# Changing a minibinder against a RelE/ParE family toxin

The target is a type II toxin-antitoxin system RelE/ParE family toxin from Cyanophyceae.

Target sequence: MTHRILITPLANQDIDAHVNYLRVYNEKAAFRLFDAIRLTLTQIAKIPKIGVSYPLQNSRLAGLRKWPVKDFSNYIIFYLEKPEQIEVVRILHGARDVRFVLENDSSLD

Starting binder sequence: EQAVILDADASAEEAVENLYRAAPDPALFEFYARLLLQFREANGESEEELEELREELRERLREKKEAEQ

This is the structural model for those sequences.
């Protein structure tokens, strides 16, 4: 069964922020990051269980998985497998306190 | 504020096409526009088709800069 990719508004904002930050310093790297995110998302859509389980106390994220962006492993894709789609919840830089962000993000409805 | 939906095998062009429309500011929009042009050229679009796209992207950028004011 083929899964489509749903990028939540917050995950889209994550992509924009990462690309916008990097392009100021290295535009070619920002291009590569964008394409690496896309490639990694297509990999997840083909093999939804490829990501490592990332259990949280936040029940709205039950079944959350994480998977690093290809070639940019400090960027981590957090996603849920849904019927016929992968829901990309966040794309966060590993230097952040990602568990705190995900546990306390009230906008993840 | 809307979710973006991509096909499971989304190309780089498809991804940027769906994401650049929501770019919040002119500088980020311009970055995505250059990326779109790069992918279209790599996919073998004619110089005429590329120039048509450049003109469309210039107009959208102008409109976005005016709206930011």

All structures here, and all judgments of whether a change raises, lowers or preserves binding, are computed rather than measured.

## A15S/A27L

Next to the starting design, the A15S/A27L variant is predicted to bind the target worse. Binder A15, in the first helix, packs against target F34 and R38, while binder A27, in the second helix, only grazes target R23. The variant cannot be placed reliably on the target, so its contacts are unknown. Serine may be a poor match for the nonpolar face of F34, but either change could be responsible. The starting sequence remains the working design.

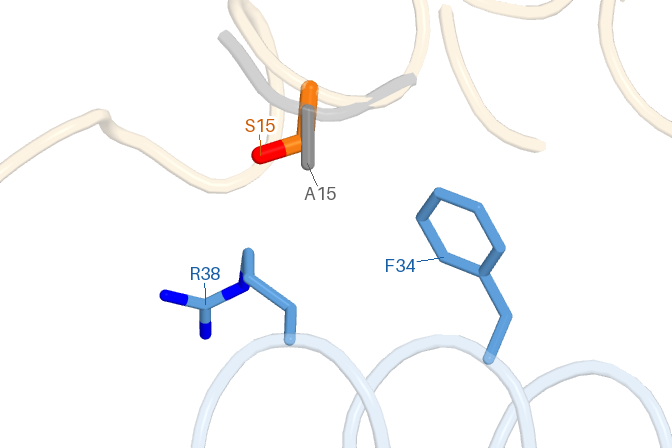
A15S near target F34 and R38, with the old side chain in gray, the new one in orange and target residues in blue. Here and below, any dashes link polar atoms that lie close in one sampled model; the description keeps to bonds found in a majority of the models.

## I5F/A15G

The model says I5F/A15G weakens the interface with the target. Binder I5 lies on the strand that pairs with the target's strand, and it rests against target R4. Phenylalanine adds bulk there, while glycine at binder position 15 removes the methyl group facing target F34 and R38 and tends to loosen a helix. No dependable bound structure emerges to separate these possible costs, and both changes are dropped.

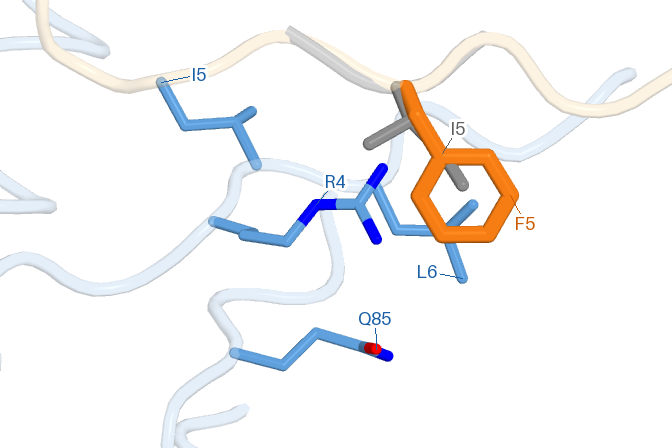
I5F beside target R4, I5, L6 and Q85.

## F31V

After F31V, the binder is expected to hold the target far more loosely than the working design does. The ring of binder F31 reaches from the second helix into a patch formed by target V19, R23, E27, A30 and the target's own F31. The variant's placement is uncertain, but valine is probably too short to cover this surface. Because the change comes alone, it marks binder F31 as a likely anchor, and phenylalanine stays.

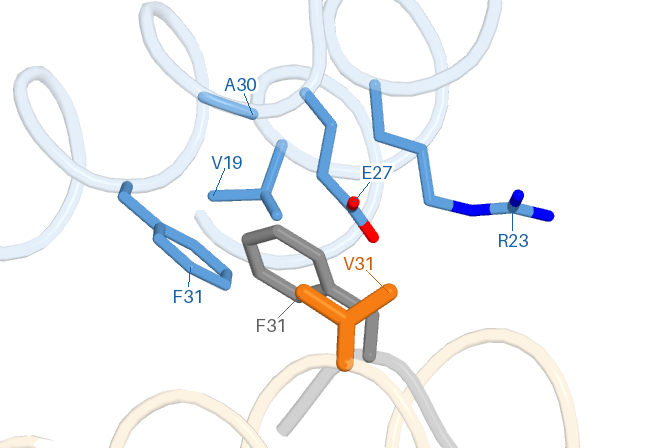
F31V, with the variant laid onto the earlier design's pose, among target V19, R23, E27, A30 and F31.

## L28G

Per the model, L28G probably lowers affinity for the target. Binder L28, a turn before F31 on the second helix, lies against target D16 and N20. Even polar residues like these offer surface for a nonpolar side chain to cover. Glycine cannot do that and makes a helix more flexible, and either effect could explain why the variant finds no convincing position on the target. The working design keeps leucine.

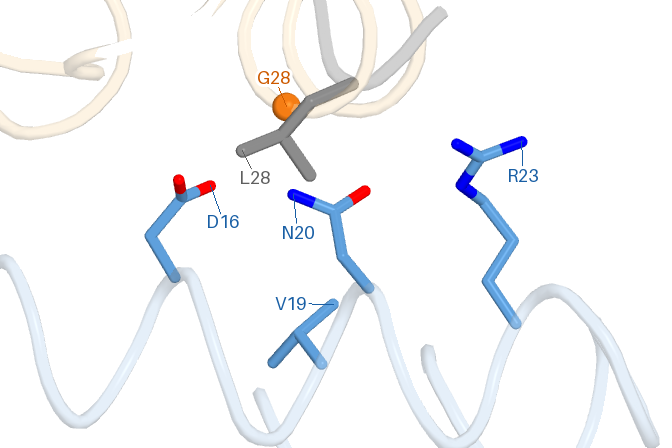
L28G facing target D16, V19, N20 and R23.

## A10G/L28I

The computed expectation is that A10G/L28I greatly weakens binding. Binder A10, in the loop before the first helix, hydrogen-bonds through its backbone to target R38. Glycine retains those backbone atoms, but its flexibility may unsettle the loop. At binder position 28, isoleucine offers target D16 and N20 the same bulk as leucine in a different shape. Without a trustworthy complex or a test of either change alone, the loss belongs to the pair, which is set aside.

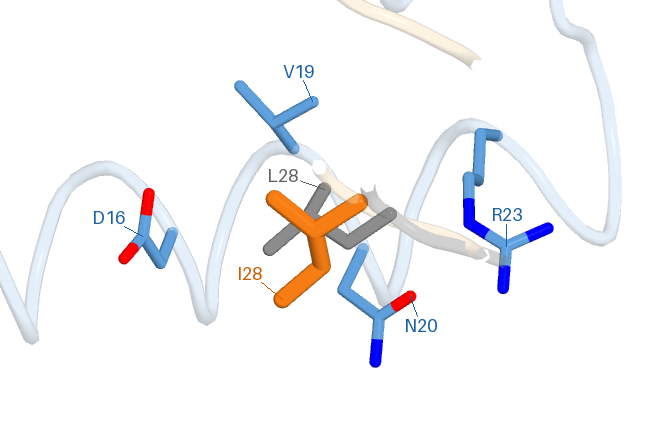
L28I, with the variant laid onto the earlier design's pose, near target D16, V19, N20 and R23.

## L19F

Against the working design, L19F likely wins on predicted binding, and by a large margin. Leucine at this position in the binder's first helix touches only target F34. Phenylalanine keeps that contact and also reaches target I7, N12 and I15. The larger ring appears to fill a mostly hydrophobic space between the target's strand and helices that leucine leaves partly empty.

The binder's N-terminal end shifts too. Binder A3 and I5 lose their contacts with target L6 and R4, respectively. Binder E1 settles against target N12 and Q13, bringing its negative charge close to that of target D16. L19F is carried forward into the working design.

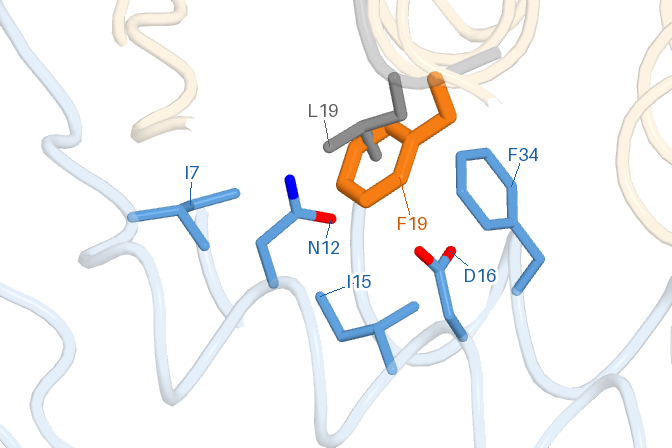
L19F among target I7, N12, I15, D16 and F34.

## A3Y/A15I/L28Q

Next to the working design, the A3Y/A15I/L28Q variant is predicted to bind much worse. Binder A3 now rests on target P9, and binder A15 on target F34 and R38, so tyrosine and isoleucine both add bulk where a methyl group already makes contact. Glutamine puts a polar group in place of the leucine covering target D16 and N20.

The bound arrangement is too uncertain to single out a cause, and none of the changes is kept. Serine, glycine and isoleucine at binder position 15 all appear in weaker variants. That suggests alanine suits the site, although each comes with other changes.

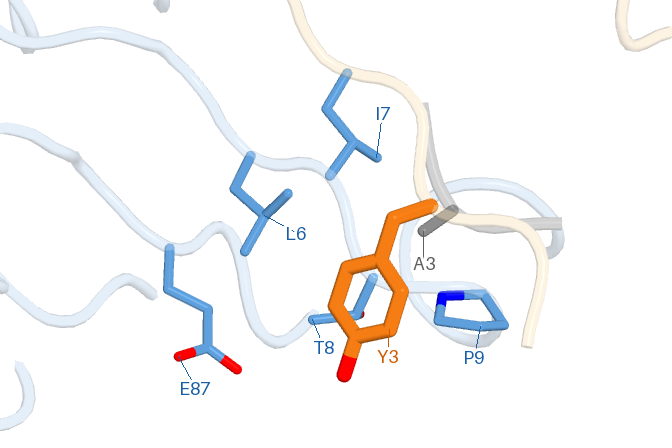
A3Y near target L6, I7, T8, P9 and E87.

## A12Y/F31I

The model says A12Y/F31I weakens the interface. In the binder's first helix, A12 touches target R38, and tyrosine extends that contact to target F34 and D35. Isoleucine at binder position 31, however, touches only target N20 and R23, giving up the ring's contacts with target V19, E27, A30 and F31. Binder L28 also loses touch with target N20.

Given the result for F31V, the missing ring is the likelier cause, and the tyrosine's own effect is unknown. The working design stays as it is.

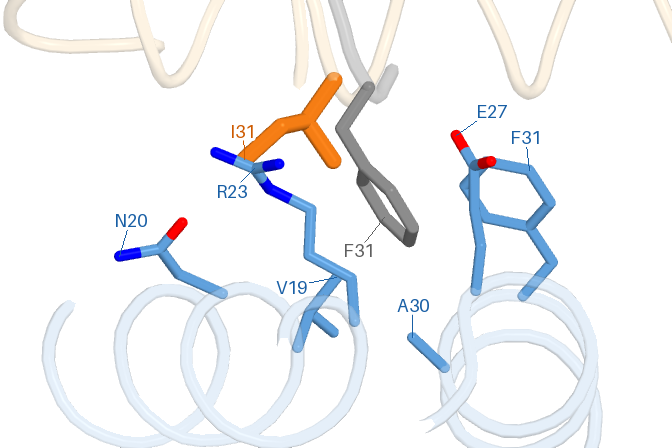
F31I beside target V19, N20, R23, E27, A30 and F31.

## A3S/A8L

After A3S/A8L, the binder is expected to grip the target more loosely than the working design does. Serine at binder position 3 only brushes target L6 through P9, whereas alanine packs on P9. Binder A8, in the loop after the strand, sits against target H3 and makes backbone hydrogen bonds to target H3 and T42. Leucine instead packs on target T42, A45 and K46, without those bonds. Binder E1 also loses its contact with target N12.

The added side-chain packing may not repay the looser fit at both ends of the strand. Neither change is retained.

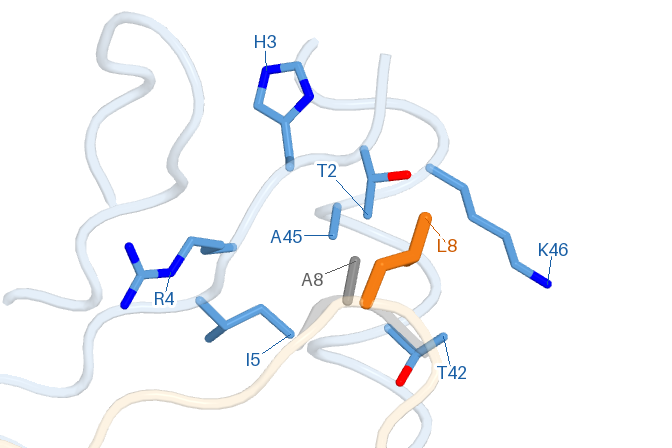
A8L between target T2, H3, R4 and I5 and target T42, A45 and K46.

## F31R

Per the model, F31R probably lowers affinity sharply. Arginine at binder position 31 could in principle pair with target E27, but it also brings positive charge near target R23 and removes the ring from target V19, A30 and F31. No credible complex is obtained. Together with the valine and isoleucine results, this suggests that the site needs a broad, nonpolar side chain, and phenylalanine is kept.

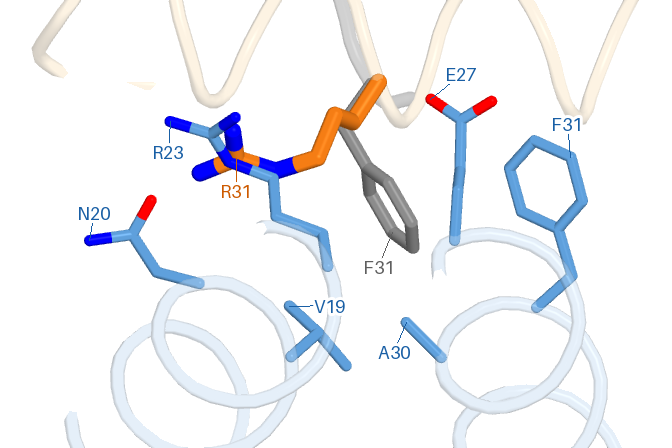
F31R, with the variant laid onto the earlier design's pose, among target V19, N20, R23, E27, A30 and F31.

## L6N

The computed expectation is that L6N weakens binding. Binder L6 makes a backbone hydrogen bond with target I5, and asparagine preserves it. Elsewhere, binder Y32 gains a contact with target V19, while binder E1 moves away from target N12, Q13 and D16.

These shifts do not clearly explain the loss. Asparagine is polar and less inclined to form a strand, so it may be a poorer neighbor for target I5 and I7, which the leucine packs against in the starting design. Leucine stays.

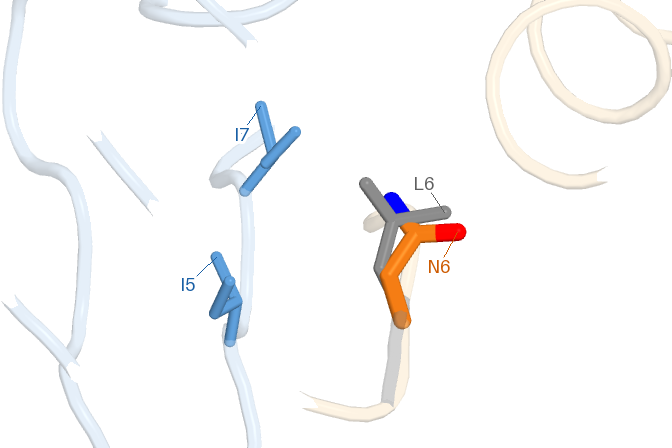
L6N alongside target I5 and I7.

## E1S/Q38R

Against the working design, E1S/Q38R likely wins on predicted binding. Binder E1 touches target N12 and Q13 but lies near the like charge of target D16. Serine removes that acidic side chain and rests against target P9 and Q13. At binder position 38, in the second helix, arginine packs on target F31 as glutamine does.

Relief of charge repulsion is a plausible explanation, though arginine can also interact favorably with an aromatic ring. The contributions cannot be separated, and both changes join the working design.

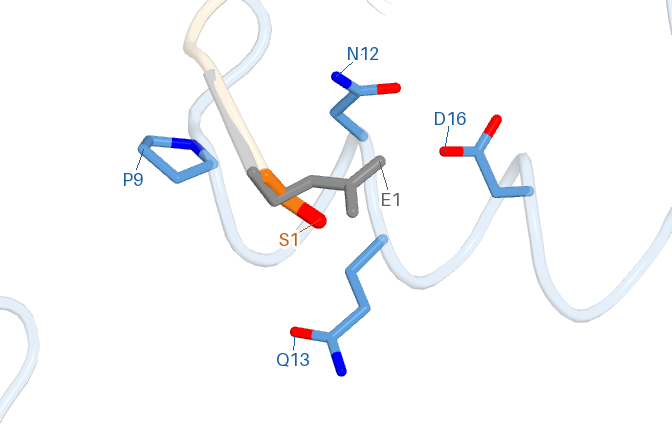
E1S near target P9, N12, Q13 and D16.

## Q2P/I5V

Next to the working design, the Q2P/I5V variant is predicted to bind about equally well. Proline at binder position 2 preserves the backbone hydrogen bond that glutamine makes to target N12. Binder I5 packs on target R4 and L6 in the current working design, and the shorter valine only skims them. Binder A8 gains a contact with target T2 but loses its hydrogen bonds to target H3 and T42.

Those bonds therefore seem dispensable, at least in this combination. With no clear gain, the pair is not adopted.

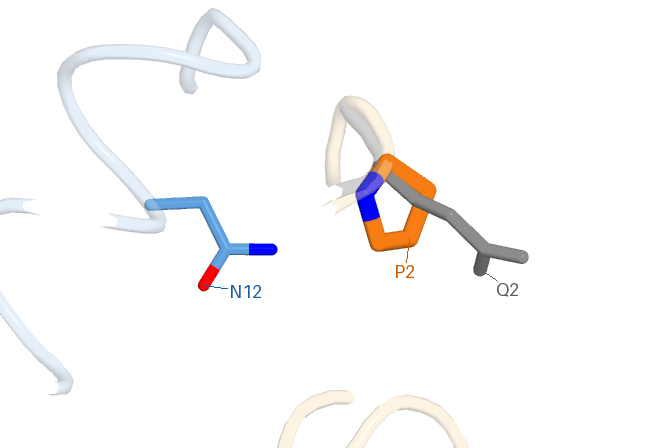
Q2P next to target N12.

## A27E

The model says A27E leaves the interface essentially intact. Binder A27 sits at the rim and hardly reaches target R23. Glutamate offers a complementary charge, yet it too makes only glancing contact and forms no salt bridge. At such an edge, a charged side chain can probably remain in water and contribute little. The working design keeps alanine.

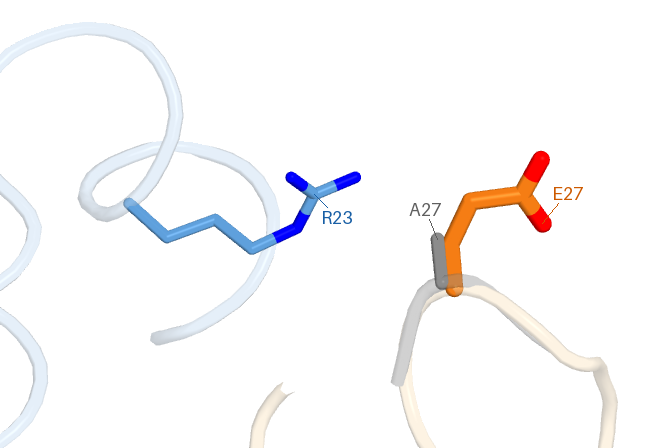
A27E near target R23.

## V4F/R38K

After V4F/R38K, the binder is expected to hold the target far more loosely than the working design does. Binder V4 both packs on target I7 and pairs with its backbone, so a bulky ring here could pry the strands apart. Lysine at binder position 38 keeps the positive charge but lacks arginine's flat end group beside target F31.

Crowding at position 4 seems the more plausible cause, but no reliable bound structure is available to check it. Both changes are discarded.

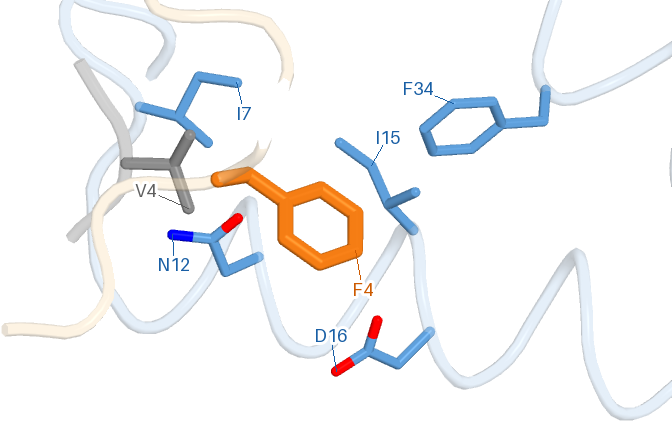
V4F near target I7, N12, I15, D16 and F34.

## Q2P/V16A/L28I

Per the model, Q2P/V16A/L28I probably boosts affinity. Binder P2 again keeps the backbone bond to target N12, and binder I28 covers target D16 and N20 as leucine does. Alanine at binder position 16 only grazes target F34, against which valine packs. Binder S1 gains a hydrogen bond to target D16, and binder A3 a contact with target T8. Binder I5 loses its contact with target L6, and binder A8 its bond to target T42.

The gain may come from a better-seated N-terminus or from alanine's preference for helices, but no change can be credited alone. Since L28I is tolerated here, A10G becomes the stronger suspect in the earlier A10G/L28I loss. All three changes are carried forward.

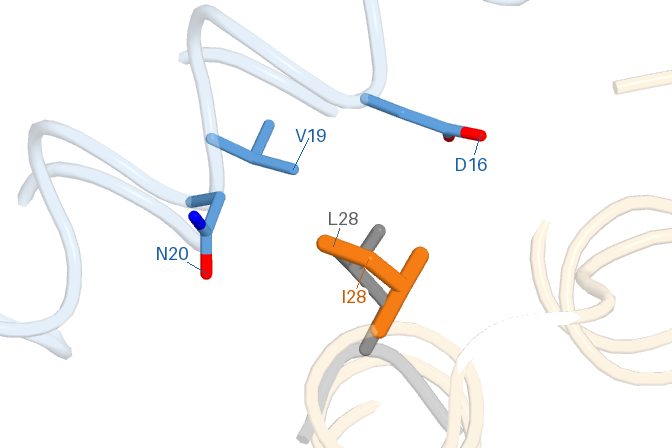
L28I against target D16, V19 and N20.

## The final design

The best design overall carries E1S/Q2P/V16A/L19F/L28I/Q38R. It is predicted to bind far better than the starting design, with a confidently modelled interface.

Final binder sequence: SPAVILDADASAEEAAENFYRAAPDPAIFEFYARLLLRFREANGESEEELEELREELRERLREKKEAEQ

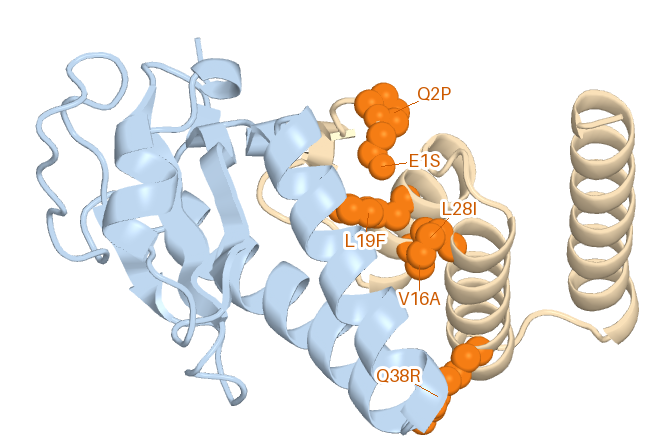
The whole final complex, with the target in pale blue, the binder in pale orange and the side chains that differ from the start as orange spheres.

## What this target wants from a binder

The predictions favor two aromatic anchors, and these have the firmest support because both positions are tested alone. Binder F19 fills the space among target I7, I15 and F34, and binder F31 covers the patch around target V19, A30 and F31. Around them, the modelled interface has nonpolar packing from leucine or isoleucine at binder position 28 and from binder L35. Binder Y32 hydrogen-bonds to target D16 and binder R34 forms a salt bridge with target E27, though positions 32, 34 and 35 are never varied.

The predictions also favor a strand in which binder V4 and L6 pair with target I7 and I5. Variants with several changes suggest keeping alanine at binder positions 3, 8, 10 and 15, and using serine rather than an acid at position 1, near target D16. Arginine at binder position 38 fits beside target F31, while binder positions 2 and 27 appear more forgiving.

The predictions argue against a small or charged side chain at binder position 31, glycine at 28, asparagine at 6 and, less certainly, extra bulk at 4.